A tyrosine, with its broad ring and polar hydroxyl, stands out midway along the first helix of the target, the dimerisation and phosphoacceptor region of a bacterial signal transduction histidine kinase.

The target's sequence is: MDINIVRHCLHELNNYITGILGYSQLLAKKEMPEDIKTMVEKINLAANKAADAAKKILAEIHNNNERG

The starting design, a helical minibinder of 94 residues, is: MDEEIEEIFKILIEILLMAEEFFQKFFQKILKQFEEEEEEEEENESDRRLLKLLLEFKSFFQEVHQEFQEDFEEVLKEYSDEEIVEKILKKFRS

Folding the sequences together gives this model.
């Protein structure tokens, strides 16, 4: 397994998640019906949970690398 | 359909397409790395933990993505004619 490829992929995932959060924040500034707003909030929640998971995986990769 | 609501749906579609394309490519690359490890039989506890976390992550994204598509379809039907809904949904199913 090439851990550097996995690390790079996780960094790209974080960049896409940040983009999704940015789009969600732009949408939050707009007036919208409540059902659409709920869907935007679900996107934001899922993106935040994904970012947390990616950071935990990156931290685990980093800790293993430093124990070399 | 209101022009402002249409723009909101365009942004939501962009998010859906970006997420679907990226996560499929992302998980293909990740799983390929672990398939190579199975061939070499060089497994250790760290790699096994990492694979487990990544598979749980994959399951999470698949469920969230499917739920979002279902919610999006329901909400879109309330604001658009069925012809417009069908055109939009074709992009996700092809």

All structures and all changes in binding described here come from computation, and none has been checked by experiment.

The first mutant combines F22I in binder helix 1 with L54Y, E67N and D71E in helix 2, and its predicted binding is weaker. Neither it nor its parent, the starting design, can be placed reliably on the target, so contacts offer no explanation.

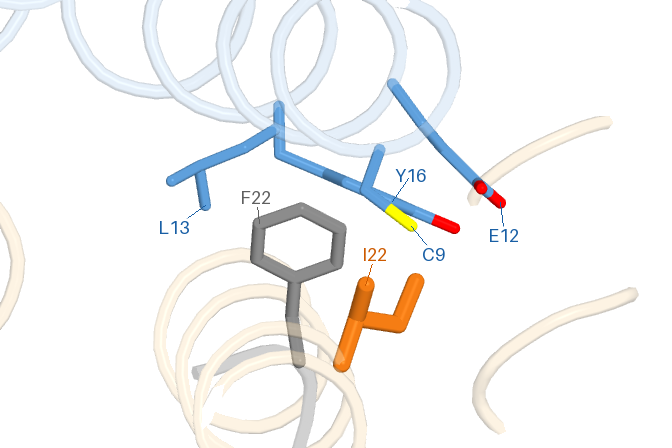
F22I beside target Cys9, Glu12, Leu13 and Tyr16, with the old side chain gray, the new one orange and target residues blue. These views use one predicted model apiece and draw its polar contacts as dashes; a bond that most other predictions lack is treated as absent in the text.

R49Q leaves predicted binding about the same. Helix 2 loses a positive charge, the binding mode remains uncertain, and the parent is kept.

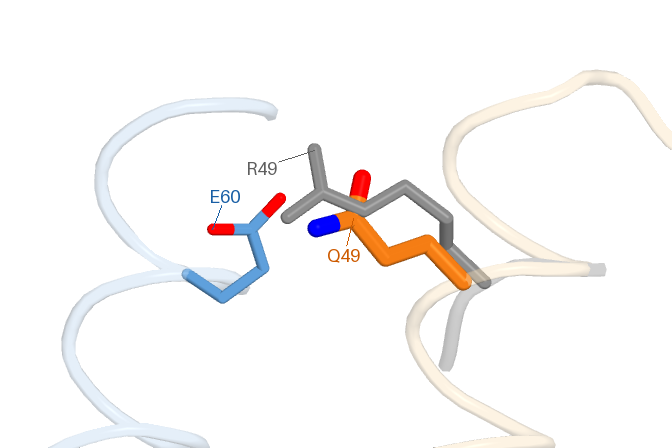
R49Q beside target Glu60.

L54Q is predicted to destabilize the complex and is dropped. Position 54 may prefer a nonpolar side chain to an amide, though there are no dependable contacts to show why.

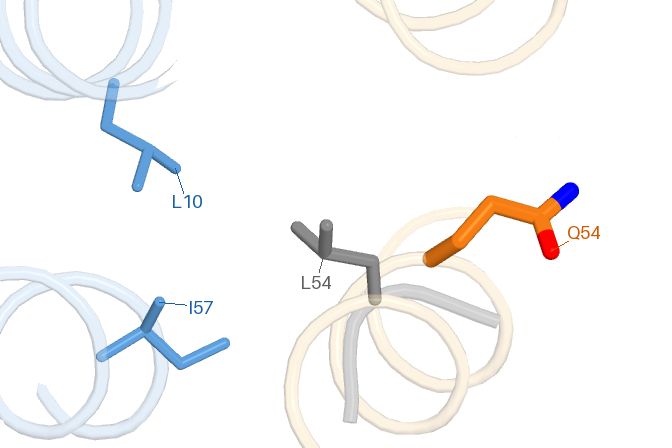
L54Q beside target Leu10 and Ile57.

With I11K and Q33D, both in helix 1, predicted binding is stronger. A defined binding mode emerges, in which Lys11 lies against target Tyr23 and Asp33 grazes target Met1. Lysine can rest its methylene groups on a ring while keeping its charge in water, but either mutation could account for the gain. This mutant becomes the parent.

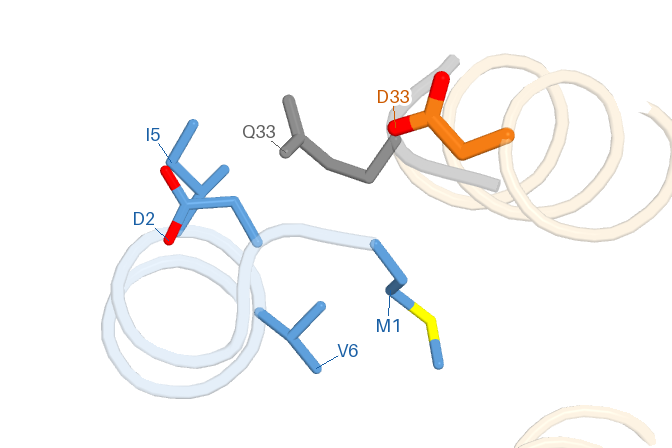
Q33D beside target Met1, Asp2, Ile5 and Val6.

A19R and L89F together make predicted binding much weaker, and the parent stays. Ala19 in helix 1 sits against target Tyr16, whereas Leu89 in helix 3 has no persistent target contact. The mutant loses its defined placement, perhaps because a long, charged arginine cannot fit where a methyl group does.

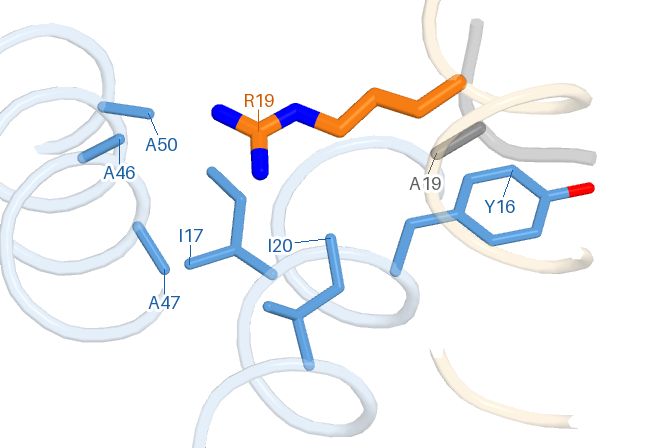
A19R among target Tyr16, Ile17, Ile20, Ala46, Ala47 and Ala50.

The set M1I, I8V, E56I and F60M is predicted to destabilize the complex greatly and is discarded. The parent's Ile8 meets target Tyr23, Leu26 and Leu27, and its Phe60 covers target Ala46, Ala47 and Ala50, while the other two positions make only glancing contact. Shortening one side chain and removing a ring may loosen both patches, but the mutant's position is too uncertain to tell.

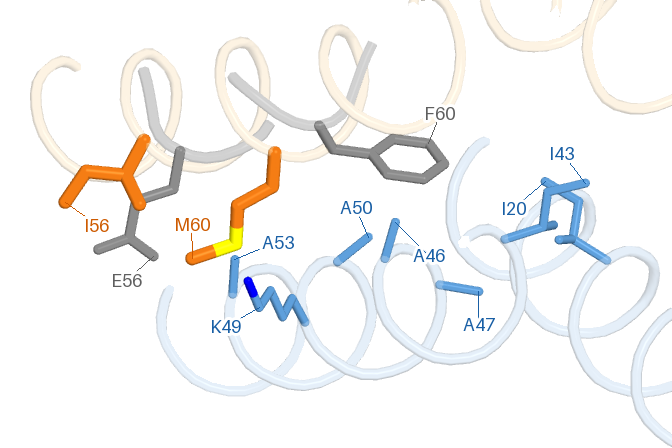
F60M and E56I with target Ile20, Ile43, Ala46, Ala47, Lys49, Ala50 and Ala53.

For L12Y, M18F, L54R and E63Q, predicted binding is far weaker, and no clear binding mode survives. In the parent, which is retained, Leu12 nestles among target Ile20, Tyr23, Ser24, Leu27 and Ile43, and Met18 touches target Tyr16. Tyrosine may crowd the first site, and Arg54 puts a charge where leucine skims target Leu10 and Ile57, but these effects cannot be separated.

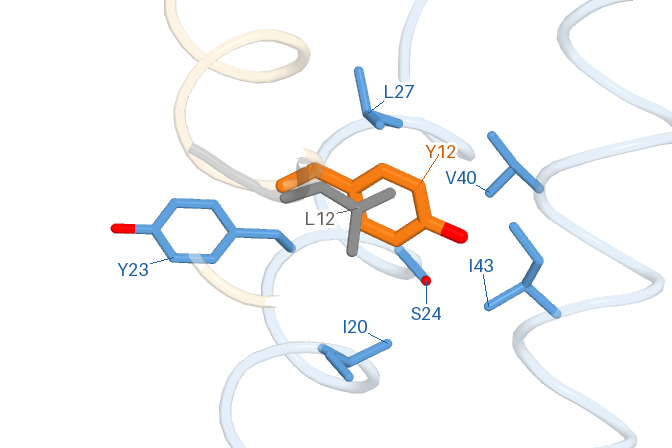
L12Y among target Ile20, Tyr23, Ser24, Leu27, Val40 and Ile43.

M1Q is predicted to be neutral and is not adopted. The binder's first residue gives up a faint contact with target Ile36, and its Ile5 parts from target Met32, suggesting that neither contact matters much.

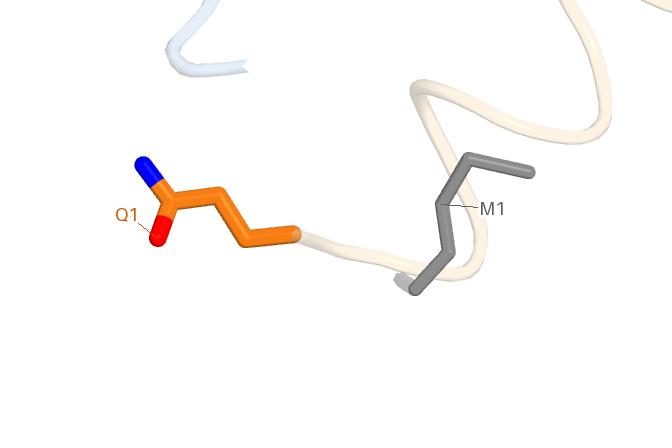
M1Q, with the old binder superposed on the new pose and no target residue near enough to draw.

Combining I5K, L53V, E67Q and F92H weakens predicted binding, so the parent stands. Each original residue has a target partner: Ile5 meets Lys30 and Met32, Leu53 meets Lys56 and Ile57, Phe92 meets Met39, and Glu67 forms a salt bridge with Lys42. Lost packing or lost charge pairing could explain why the mutant no longer docks convincingly.

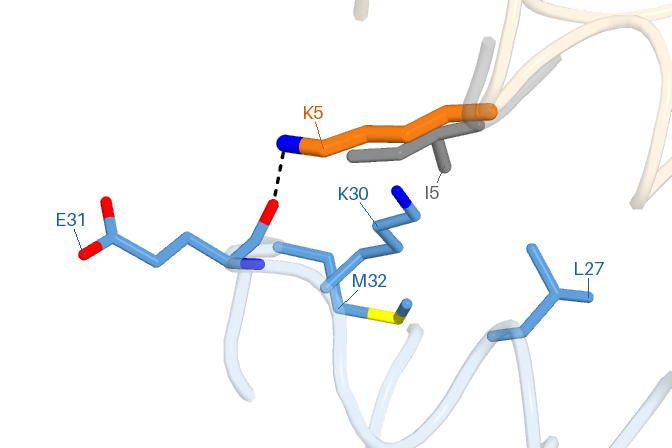
I5K beside target Leu27, Lys30, Glu31 and Met32.

F9E is predicted to destabilize the complex severely and is rejected. The parent's Phe9, in helix 1, rests on target Leu27, and with glutamate there the binder finds no reliable position. The likely cause is the cost of putting a carboxylate in nonpolar surroundings.

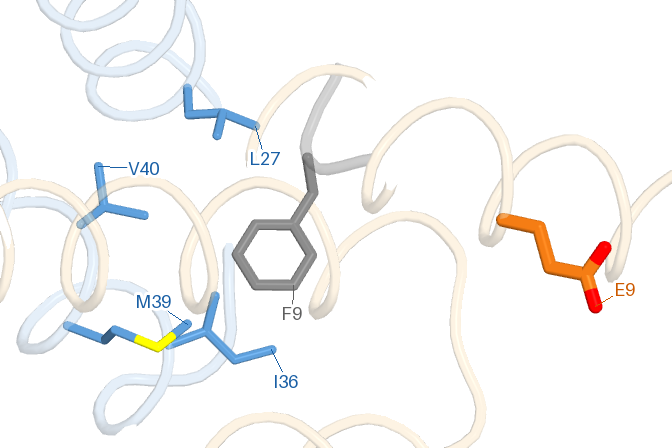
F9E, superposed on the parent's pose, with target Leu27, Ile36, Met39 and Val40.

I30V gives stronger predicted binding and is carried forward. Valine, one carbon smaller, keeps the contact with target Met1. Binder Phe26 and Lys29 now reach that methionine too, and Asp33 hydrogen-bonds to its backbone, although Asp47 leaves it and binder Leu12 and Leu16 leave target Ile43. The smaller side chain may let the target's N-terminus settle closer to helix 1.

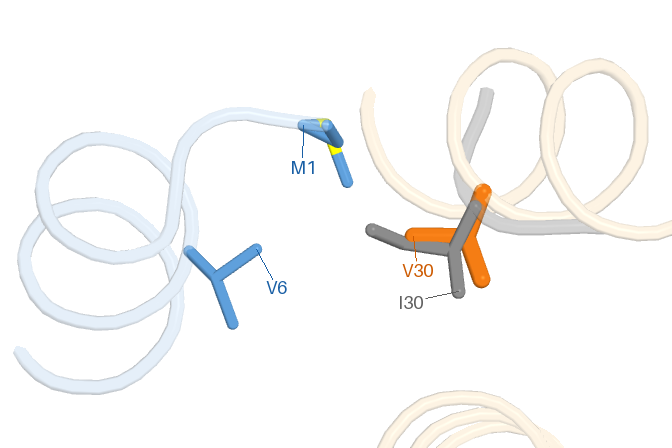
I30V beside target Met1 and Val6.

With F9L, F26Y, L54V and F92L, predicted binding is much weaker, and the parent is kept. Binder Phe26 lies among target Met1, Val6, Cys9, Leu10 and Leu13, a nonpolar patch probably ill suited to a hydroxyl. The other mutations shrink side chains facing target Leu27, Leu13, Ile36 and Met39. The mutant has no dependable placement, and no single cause can be assigned.

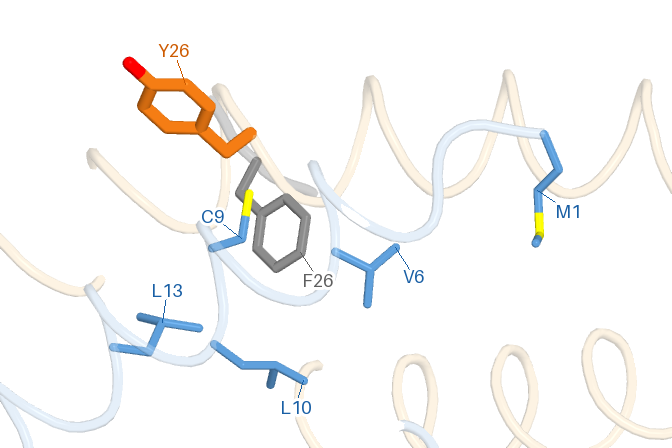
F26Y among target Met1, Val6, Cys9, Leu10 and Leu13.

The combination F23S, L54F, D71E and Y79N is predicted to stabilize the complex greatly and becomes the parent. Where Leu54 only brushes target Leu13, Phe54 engages target Val6 and Ile57, bridging the two target helices. Glu71 reaches target Ile36 and Met39, which the shorter aspartate does not, despite approaching the like charge of target Asp35. Ser23 keeps little of the old contact with target Leu13, and loop position 79 stays out of the interface. Target Met1 also trades binder Phe26, Lys29 and Val30 for Phe34. New packing at 54 and 71 plausibly helps, though neither mutation is tested alone.

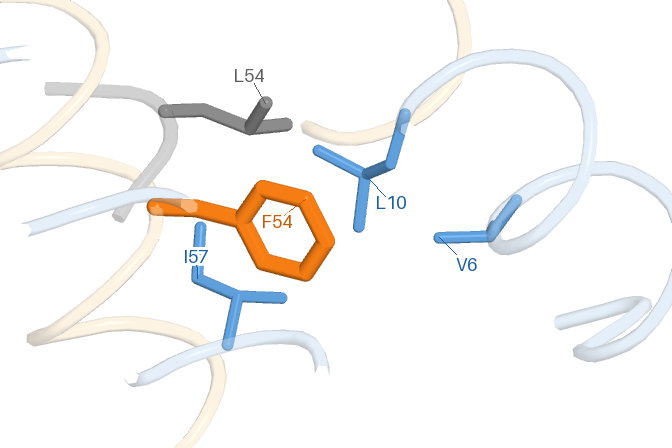
L54F with target Val6, Leu10 and Ile57, the old binder superposed on the new pose.

F61M strengthens predicted binding and is kept. In helix 2, Phe61 contacts target Leu13 and Ile17, whereas methionine lies between target Ile17 and Ala50. Binder Leu16 and Glu67 gain contact with target Ile43, and Ser23 with target Leu13, while Phe54 leaves target Leu10 and Val64 leaves target Ile20. A slimmer, flexible side chain may allow the helices to seat better.

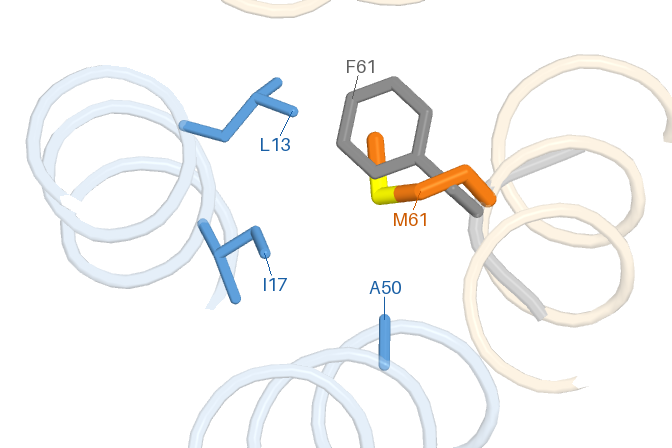
F61M among target Leu13, Ile17 and Ala50.

Pairing F57L with F72Y is predicted to stabilize the complex, and both pass into the parent. Leu57 retains target Leu13, Ala50, Ala53, Ala54 and Ile57 but releases Leu10 and Ile17. Tyr72 retains target Met39 but releases Ile36, and binder Phe27 replaces Ser23 against target Leu13. These contacts do not readily explain the gain.

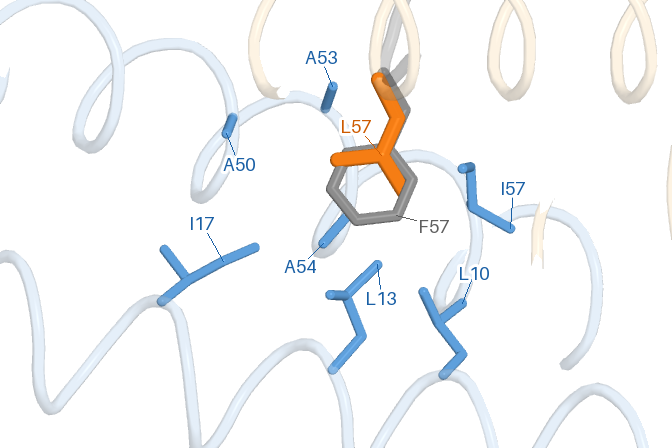
F57L among target Leu10, Leu13, Ile17, Ala50, Ala53, Ala54 and Ile57.

M61Y with E63M makes predicted binding far weaker, and neither is kept. Tyr61 contacts target Leu13 and Ile17, as phenylalanine does, and gives up Ala50, while Met63 scarcely reaches target Ala46, on which Glu63 rests. Binder Leu57, Glu67 and Glu71 lose target Leu13, Ile43 and Ile36, respectively. A ring at 61 may wedge the helices apart, although E63M could share the blame.

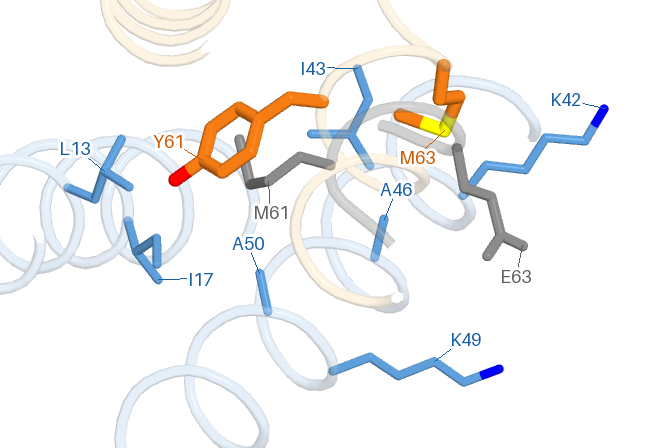
M61Y and E63M with target Leu13, Ile17, Lys42, Ile43, Ala46, Lys49 and Ala50.

L57F leaves predicted binding essentially unchanged, so leucine stays. The ring regains target Leu10 and Ile17, and binder Ser23 replaces Phe27 against target Leu13, with no evident net benefit. Since position 57 accepts either residue, the earlier gain from F57L and F72Y probably owes more to Tyr72.

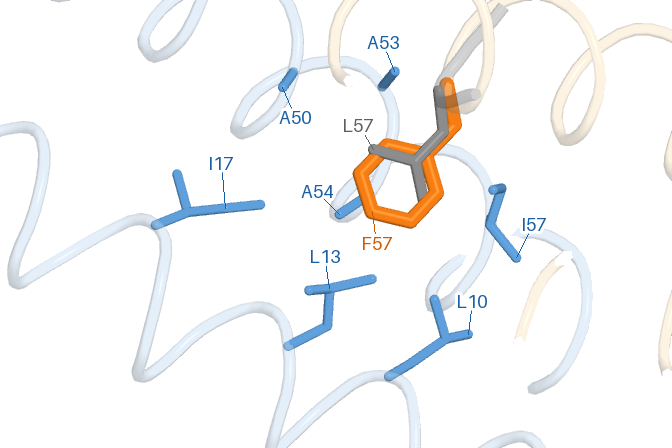
L57F among target Leu10, Leu13, Ile17, Ala50, Ala53, Ala54 and Ile57.

The best design carries I11K, F23S, I30V, Q33D, L54F, F57L, F61M, D71E, F72Y and Y79N. Its interface is modelled with confidence, and its predicted binding is far stronger than that of the starting design.

Its sequence is: MDEEIEEIFKKLIEILLMAEEFSQKFFQKVLKDFEEEEEEEEENESDRRLLKLFLELKSFMQEVHQEFQEEYEEVLKENSDEEIVEKILKKFRS

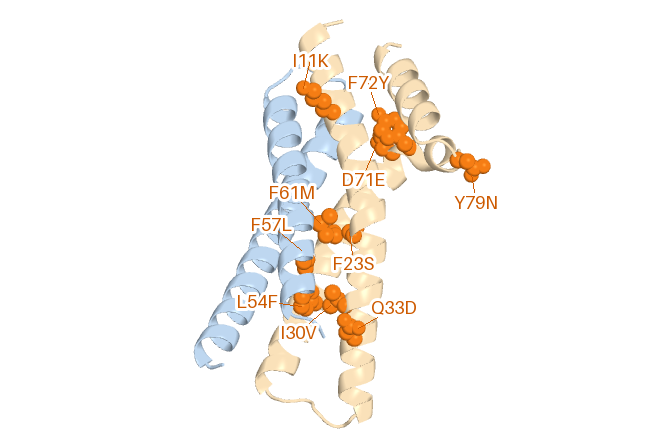
The final complex, with the target pale blue, the binder pale orange and side chains that differ from the start as orange spheres.

The predictions favor a binder that lays two largely nonpolar helical faces along the target's helices. On binder helix 1, Ile8, Phe9, Leu12 and Ile15 cover the region of target Ile20, Tyr23 and Leu27, with Lys11 alongside Tyr23. Binder Met18, a small Ala19 and Phe22 surround target Tyr16, and Phe26 and Phe27 meet target Leu13. Valine is preferred to isoleucine at binder position 30.

On helix 2, the predictions favor a large nonpolar residue at 54, leucine or phenylalanine at 57, and a flexible methionine at 61, with Phe60 and Val64 covering the target's alanine-rich stretch. Binder Glu71 and Tyr72 meet target Met39. Polar pairs belong at the edges, where binder Glu4 and Arg49 form salt bridges with target Lys30 and Glu60.

The clearest things to avoid are a negative charge at binder position 9 and glutamine at 54. Mutants with several changes also argue, less directly, against bulky polar residues at 12 and 19, a hydroxyl on the ring at 26, tyrosine at 61, and shrinking several nonpolar contact residues at once.